# Shaping a minibinder for an AMP-binding protein

Our target is an AMP-binding protein from Enterobacteriaceae, possibly just one domain of it. The site spans a largely hydrophobic helical surface and a neighbouring strand.

Target sequence: HQQLRYTWAELAKAVDCCARGLLALGLQAGERVGIWSPNNAQWCITQFATAKIGVVLVNINPAYRLSELEYALKQSGCRWLICADAFKTSDYHAMLHELLPELESDAVGALQSHMLPELRGVISL

Starting binder, with 63 residues and three helices: SNEALYDKALSLAAESPKISFEVLIRIVASANADLQKETGSLAVMPADFLKKTIEKIEEKSNQ

Computed backbone of the complex, before any changes:
């Protein structure tokens, strides 16, 4: 279960922690990151974290399935994808492994996808 | 435009020493849904909206 009540300080800390994690991945201002997630607490924190560091967060419709996701990532030019586990009956992780078989063998942050050559990696929420 | 409504909702939420994540999520998700109607199913939330909200968060965190 997600925490439903934060102090303002706890929220600020969570946003800063997320922002620092994104910077540690080597993300720079102006780069695009997709997010494929129900609009939950972590999704909301990510909105603020990316805004703080100037990263462009592309919101992908959580109801999208594999073919729509592939199109969205190609059109947006995302360097990273942040995703939840699932949305309703859609198993996001299963779909991502089908789209990006290289996830099984490539190093974290060094993804070399044949389908999405601009994508460097996927981050699970 | 719903910008004034969103600013008022955020201000009311900020009157509490704690924030309900459900309320904050609904404010931000509602802004995203409005933007997706205008631009299709891919949306980038306006930086000014997010930064204004961040400034409130940080202001309240110091109280």
């Amino acid at each position: 279960h997600q925490q439903l009540r934060y102090t303002w300080a706890e929220l600020a800390k969570a946003v800063d922690c997320c922002a620092r994690g994104l910077l540690a991945l080597g993300l720079q201002a102006g780069e695009r990151v997709g997010i494929w997630s129900p609009n939950n607490a972590q999704w909301c924190i990510t909105q603020f974290a990316t805004a703080k560091i100037g990263v462009v967060l592309v919101n992908i419709n959580p109801a999208y399935r594999l073919s729509e996701l592939e199109y969205a990532l190609k059109q947006s030019g995302c360097r990273w994808l942040i995703c939840a586990d699932a949305f309703k009956t859609s198993d996001y992780h299963a779909m991502l492994h089908e789209l990006l078989p290289e996830l099984e063998s490539d190093a974290v942050g060094a993804l070399q996808s044949h389908m999405l050559p601009e994508l460097r990696g996927v981050i699970s929420l | 435009s719903n910008e004034a409504l969103y600013d008022k909702a955020l201000s009311l939420a900020a009157e509490s020493p704690k924030i309900s994540f459900e309320v904050l999520i609904r404010i931000v998700a509602s802004a995203n849904a409005d933007l997706q109607k205008e631009t299709g199913s891919l949306a980038v939330m306006p930086a000014d909206f997010l930064k204004k909200t961040i400034e409130k968060i940080e202001e309240k965190s110091n109280q």

Every structure and outcome here is computed rather than measured, with effects on binding inferred from scoring predicted complexes. Each design makes a few swaps in the binder and is compared with the parent sequence, meaning the best one so far.

## 1. I19L, N32D and L50M

We begin with I19L, N32D and L50M. In the binder's first loop, I19 touches target Y6 and W8; N32 in helix 2 meets target W43 and N59; L50 in helix 3 rests against target Q47, F48 and A51.

This design is inferior by the score. It has no reliable pose, so we cannot read its contacts, although a new charge beside the target's tryptophan could be costly.

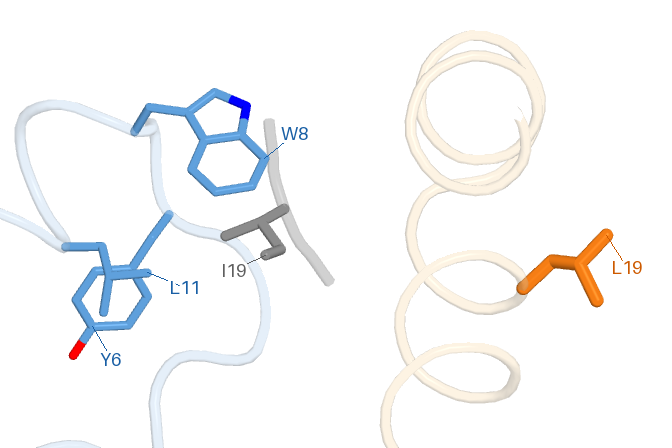
I19L near target Y6, W8 and L11, with the variant overlaid on the parent's pose, the old side chain gray, the new one orange and the target blue. Only one of the repeated predictions is pictured each time, with dashes for its possible hydrogen bonds; the text goes by what most predictions agree on, which may be fewer bonds.

## 2. F21M, I25R and I57L

Next come F21M, I25R and I57L. In helix 2, F21 lies among target L4, Y6, L11, A41 and I45, while I25 touches target N40, A41 and C44. In helix 3, I57 meets target W8, L11, A12 and F48.

The score rates the result inferior, and its placement is uncertain. Losing an aromatic ring and putting arginine on a mostly nonpolar patch are both plausible causes.

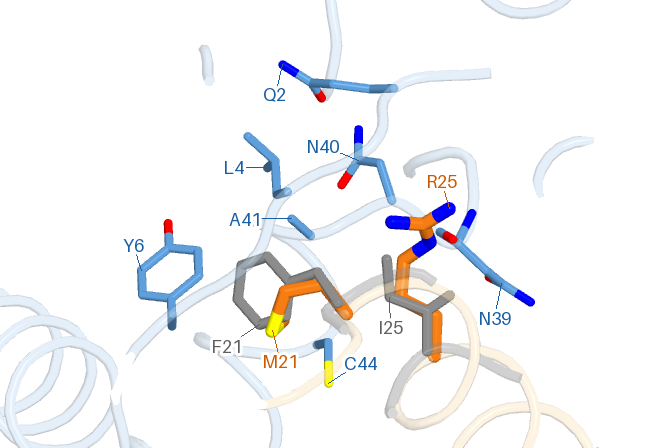
F21M and I25R around target L4, Y6, N40, A41 and C44.

## 3. I25F and L42P

Now consider I25F with L42P. I25 sits over target N40, A41 and C44, and L42, in the binder's second loop, contacts target V58, I60 and A72.

By the score, this design is far superior, and it becomes the parent sequence. F25 covers target A41 and C44, while P42 touches target V58 and hydrogen-bonds through its backbone to target N59. The whole binder shifts: its S16 and K18 lose contacts, but helix 1 engages, bringing binder E3 to target K52 and binder Y6 to target V15 and F48. The ring may fill the space over two small residues, and proline may stiffen the loop, but we cannot divide the credit.

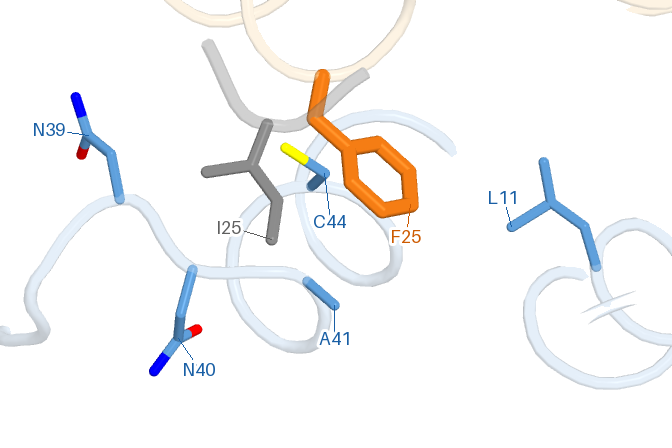
I25F amid target L11, N39, N40, A41 and C44.

## 4. Y6F, A14S and F25I

Here the swaps are Y6F, A14S and F25I. In helix 1, Y6 touches target V15, F48 and K52, and A14 touches target W8. F25 covers target A41 and C44.

The outcome is far inferior by the score. I25 regains target N40, but the pose moves, F6 finds no stable partner and S14 only grazes target W8. Several of the starting contacts return, suggesting that the ring at 25 helps hold the newer pose.

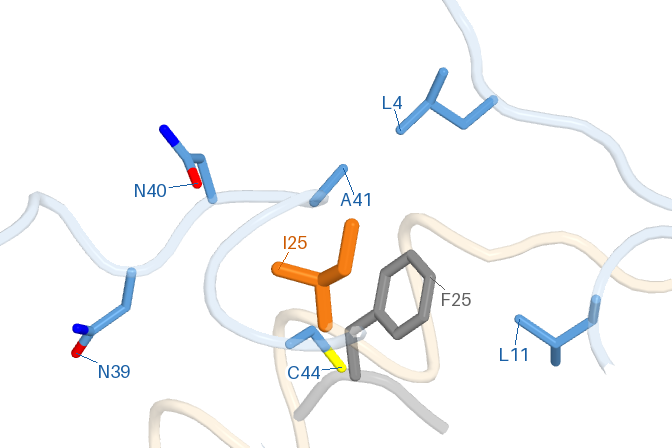
F25I beside target L11, N40, A41 and C44.

## 5. Y6L, L24F and F49L

This design combines Y6L, L24F and F49L. Binder Y6 meets target V15, F48 and K52; L24 in helix 2 touches target W8 and F48; F49 in helix 3 touches target Q47, F48 and A51.

It proves far inferior by the score, with no dependable docking. All three swaps reshape the packing around target F48, perhaps leaving gaps in two places and crowding a third.

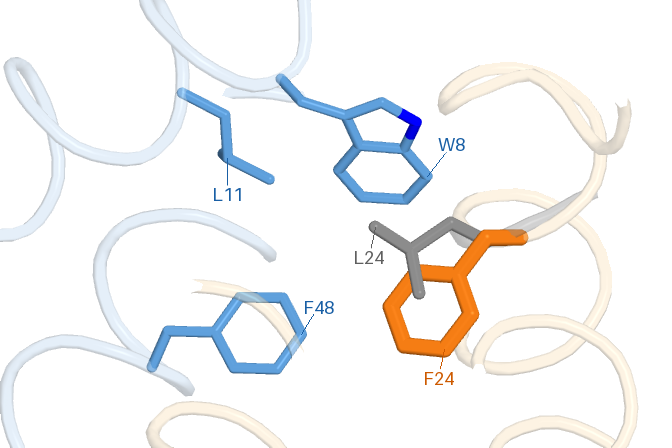
L24F with target W8, L11 and F48.

## 6. A29Q and N32V

Along helix 2, we have A29Q and N32V. A29 touches target N39, while N32 leans on target W43 and hydrogen-bonds to target N59.

The score puts this pair far below the parent sequence. Q29 reaches target W43, and V32 stays near target W43 and N59, but valine's side chain cannot make the hydrogen bond. That loss may contribute to the shift that pulls binder E3 and Y6 from their partners.

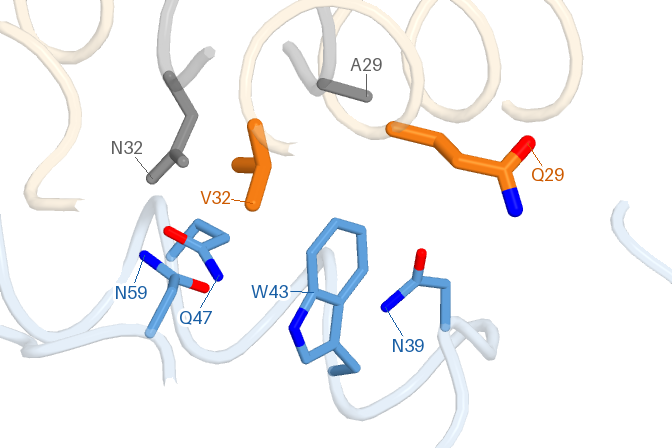
N32V and A29Q near target N39, W43, Q47 and N59.

## 7. N2I, A14I and F21L

Take N2I, A14I and F21L. In the parent sequence, N2 touches target K52, A14 touches target W8, and F21 lies against target Y6, T7 and W8.

The design comes out far inferior by the score. L21 keeps those neighbours, but I2 has no lasting contact and I14 hardly reaches target W8. Helix 1 loses contacts as the pose shifts, possibly because branched isoleucine fits poorly where alanine sat.

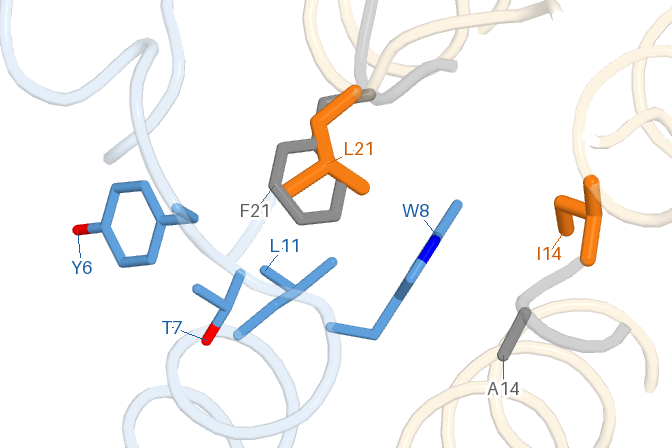
F21L and A14I alongside target Y6, T7, W8 and L11.

## 8. A14E and A29R

A14E and A29R put charges in place of two alanines, which touch target W8 and N39 respectively.

By the score, the result is far inferior. R29 extends to target W43, but E14 merely brushes target W8, and binder E3 and Y6 lose contacts in a shifted pose. Long, charged side chains may be hard to accommodate where a methyl group sufficed.

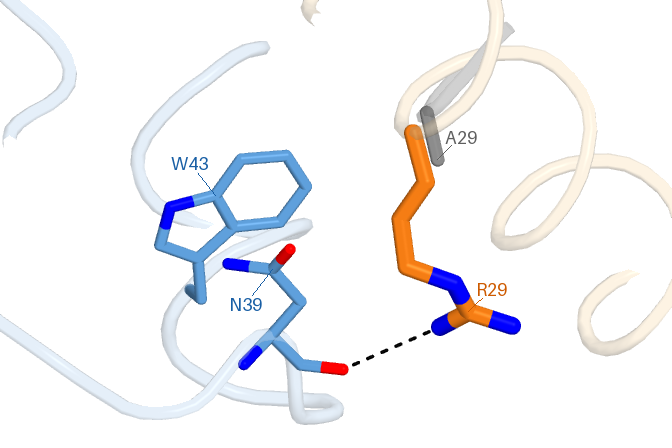
A29R next to target N39 and W43.

## 9. L10R, A14K and P42L

We turn to L10R, A14K and P42L. In helix 1, L10 contacts target W8, L11 and A12, and A14 also meets target W8. P42 touches target V58 and bonds to target N59.

This combination is far inferior by the score, and the prediction cannot place it with confidence. Two positive charges on a hydrophobic face are a likely burden, and removing proline may loosen the loop.

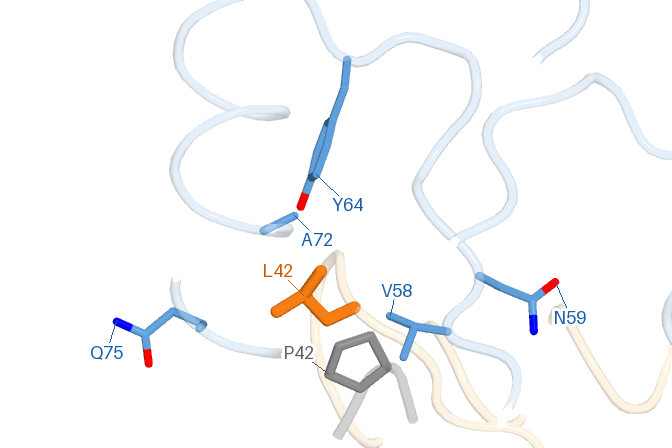
P42L with target V58, N59, Y64 and A72.

## 10. E3T and A14Q

Both E3T and A14Q fall in helix 1, where E3 touches target K52 and A14 touches target W8.

The score marks the design as far inferior. Neither new residue holds a consistent contact, and binder Y6 leaves target V15, F48 and K52 as the pose changes. Glutamine is neutral, so the trouble at 14 may be size more than charge, though E3T clouds that reading.

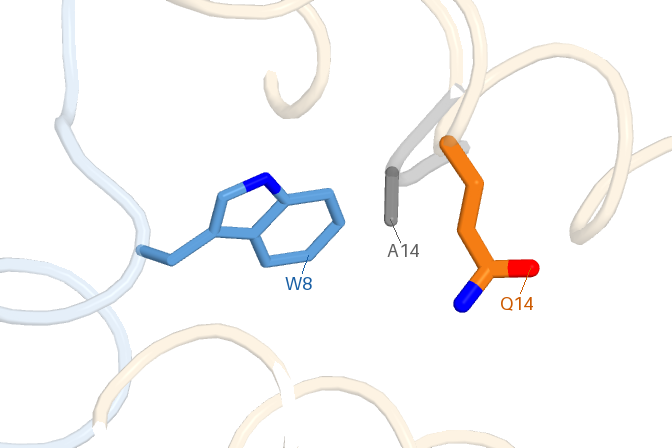
A14Q by target W8, with the parent binder overlaid on the new pose.

## 11. A14I and V44A

Now A14I is paired with V44A. A14 rests on target W8, and V44, in the second loop, forms a backbone hydrogen bond with target L57.

The pair ranks far inferior by the score and yields no trustworthy pose. Alanine could still make that bond, but it favors an extended backbone less than valine does. Bulk at 14 is another suspect.

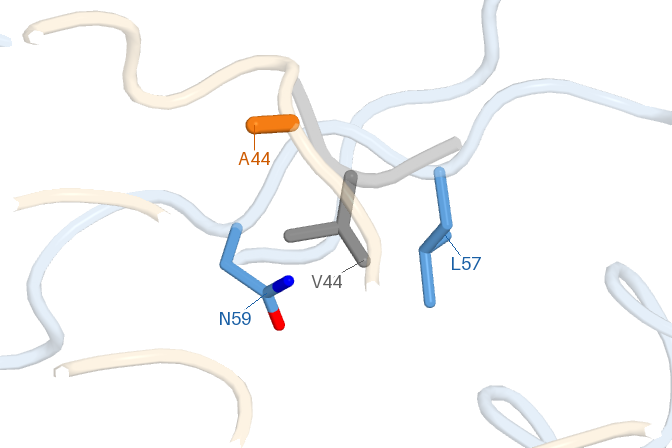
V44A near target L57 and N59.

## 12. Y6H and L50V

The next swaps are Y6H and L50V. Binder Y6 lies against target V15, F48 and K52, while L50 contacts target A51.

Judged by the score, this is far inferior, and its binding mode is unresolved. Histidine is smaller and more polar than tyrosine, and valine is less suited to a helix than leucine, so either could weaken the fit.

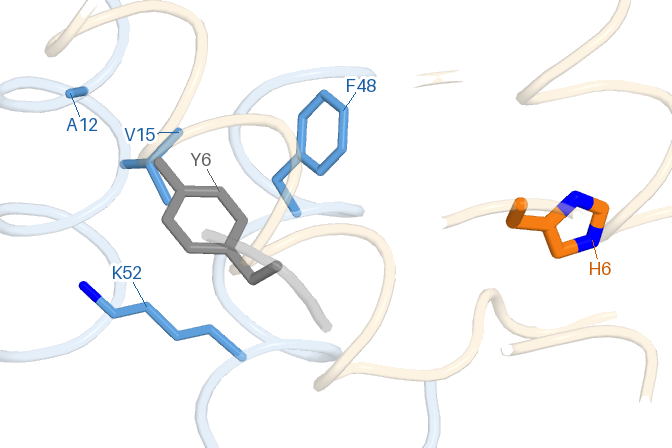
Y6H near target V15, F48 and K52, with the variant overlaid on the parent's pose.

## 13. F25I and N32Y

Back in helix 2, we try F25I and N32Y. F25 covers target A41 and C44; N32 touches target W43 and hydrogen-bonds to target N59.

The design is inferior by the score. I25 meets target N39, N40 and C44, while Y32 touches target W43 and N59 and hydrogen-bonds to target Q47. Binder E3 loses target K52, and binder F21 moves toward target A41 and C44. The tyrosine's contacts may not make up for the missing ring at 25.

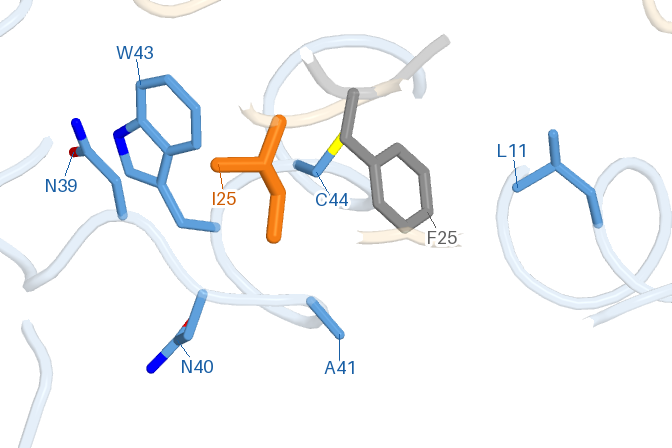
F25I among target N39, N40, A41 and C44.

## 14. S20A and M45Q

S20A and M45Q alter the two loops. S20 only skims target W8, and M45 lies against target V56.

This one scores as far inferior, with no convincing pose. Glutamine is a polar partner for valine, and serine may help cap the start of helix 2, but the contacts alone do not explain so large a drop.

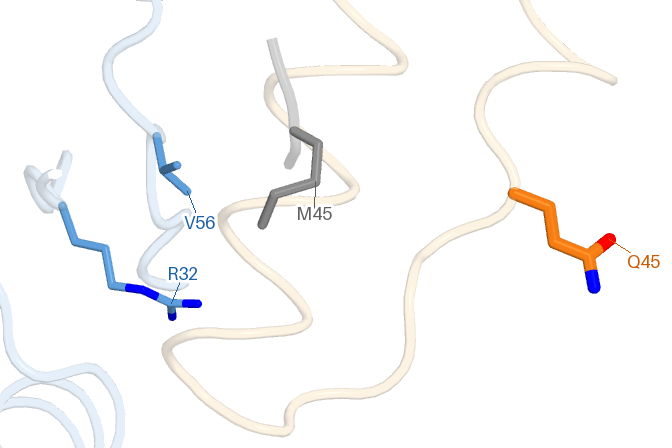
M45Q near target R32 and V56, with the variant overlaid on the parent's pose.

## 15. P42Y, A43I and L50T

Consider P42Y, A43I and L50T. P42 meets target V58 and N59, A43 lightly brushes target R32 and the V56 to V58 stretch, and L50 touches target A51.

The score finds the design far inferior, and its position is uncertain. Two larger loop residues may disturb pairing with the target's strand, while threonine offers less hydrophobic surface than leucine.

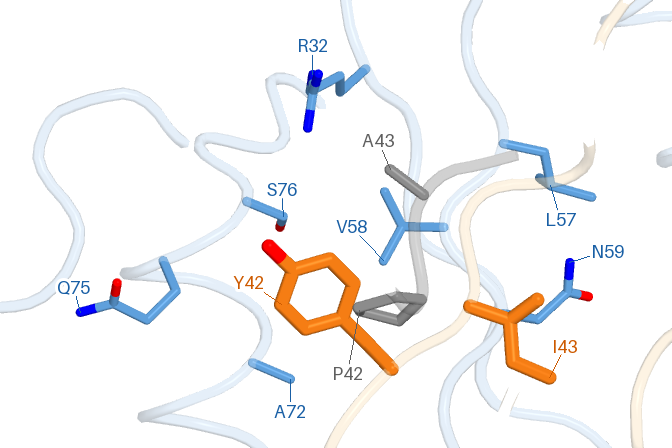
P42Y and A43I along target R32, L57, V58 and N59.

## 16. N2A, F21Y and F49R

Here we have N2A, F21Y and F49R. N2 touches target K52, F21 meets target Y6, T7 and W8, and F49 contacts target Q47, F48 and A51.

The result is far inferior by the score, without a credible docked structure. Arginine replaces a ring on a largely nonpolar surface, a plausible cause, though the other swaps may contribute.

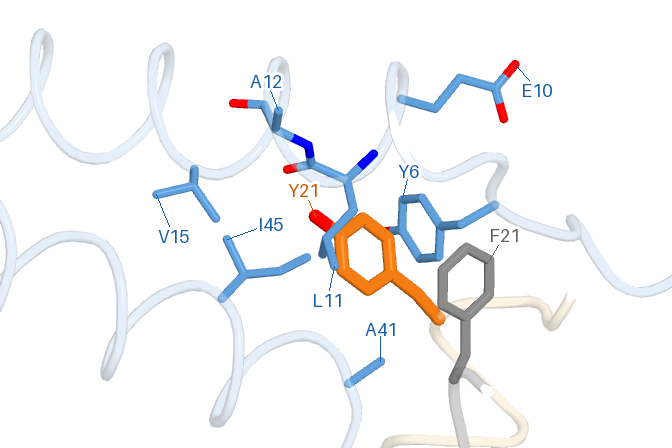
F21Y near target Y6, L11 and A41, with the variant overlaid on the parent's pose.

## 17. E3P, Y6F and A14S

E3P, Y6F and A14S all sit in helix 1. E3 touches target K52, binder Y6 meets target V15, F48 and K52, and A14 touches target W8.

By the score this design is superior, and all three swaps carry forward. Each new residue keeps its predecessor's partners. Binder N2 gains a hydrogen bond to the backbone of target A51, and binder L50 reaches target F48, while binder A29 loses target N39. Proline may steady the start of the helix, phenylalanine preserves the ring, and serine stays small. Y6F and A14S also appeared in design 4, which points to F25I as the problem there, although E3P could be compensating here.

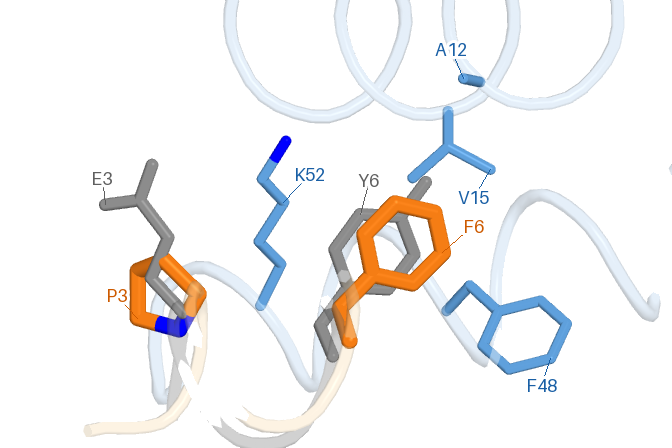
Y6F and E3P beside target A12, V15, F48 and K52.

## What the target asks of a binder

Design 17 is the best overall, far superior to the start by the score and with a confidently predicted interface. It carries E3P, Y6F, A14S, I25F and L42P.

Final sequence: SNPALFDKALSLASESPKISFEVLFRIVASANADLQKETGSPAVMPADFLKKTIEKIEEKSNQ

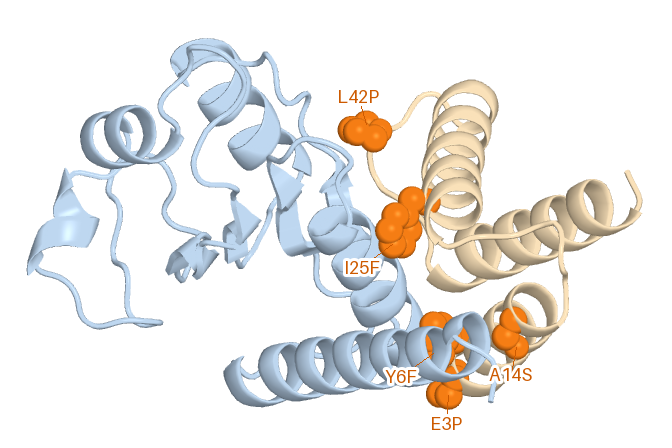
The final complex, with the target pale blue, the binder pale orange and side chains that differ from the start as orange spheres.

The predictions favor hydrophobic cover around target W8 and F48. In the binder, that means an aromatic ring at 6, leucines at 10, 24 and 50, phenylalanines at 21 and 49, and a small residue at 14. They also favor phenylalanine at 25, over target A41 and C44.

Polar contacts have specific places: binder N2 bonds to target A51, and binder N32 to target Q47 and N59. Binder P42 and V44 pair their backbones with target N59 and L57, while binder M45 covers target V56.

The predictions argue against charges on the hydrophobic face, bulk at 14, smaller side chains at 6 and 25, and replacing P42. Because swaps always came in groups, these are patterns across designs, and real binding remains untested.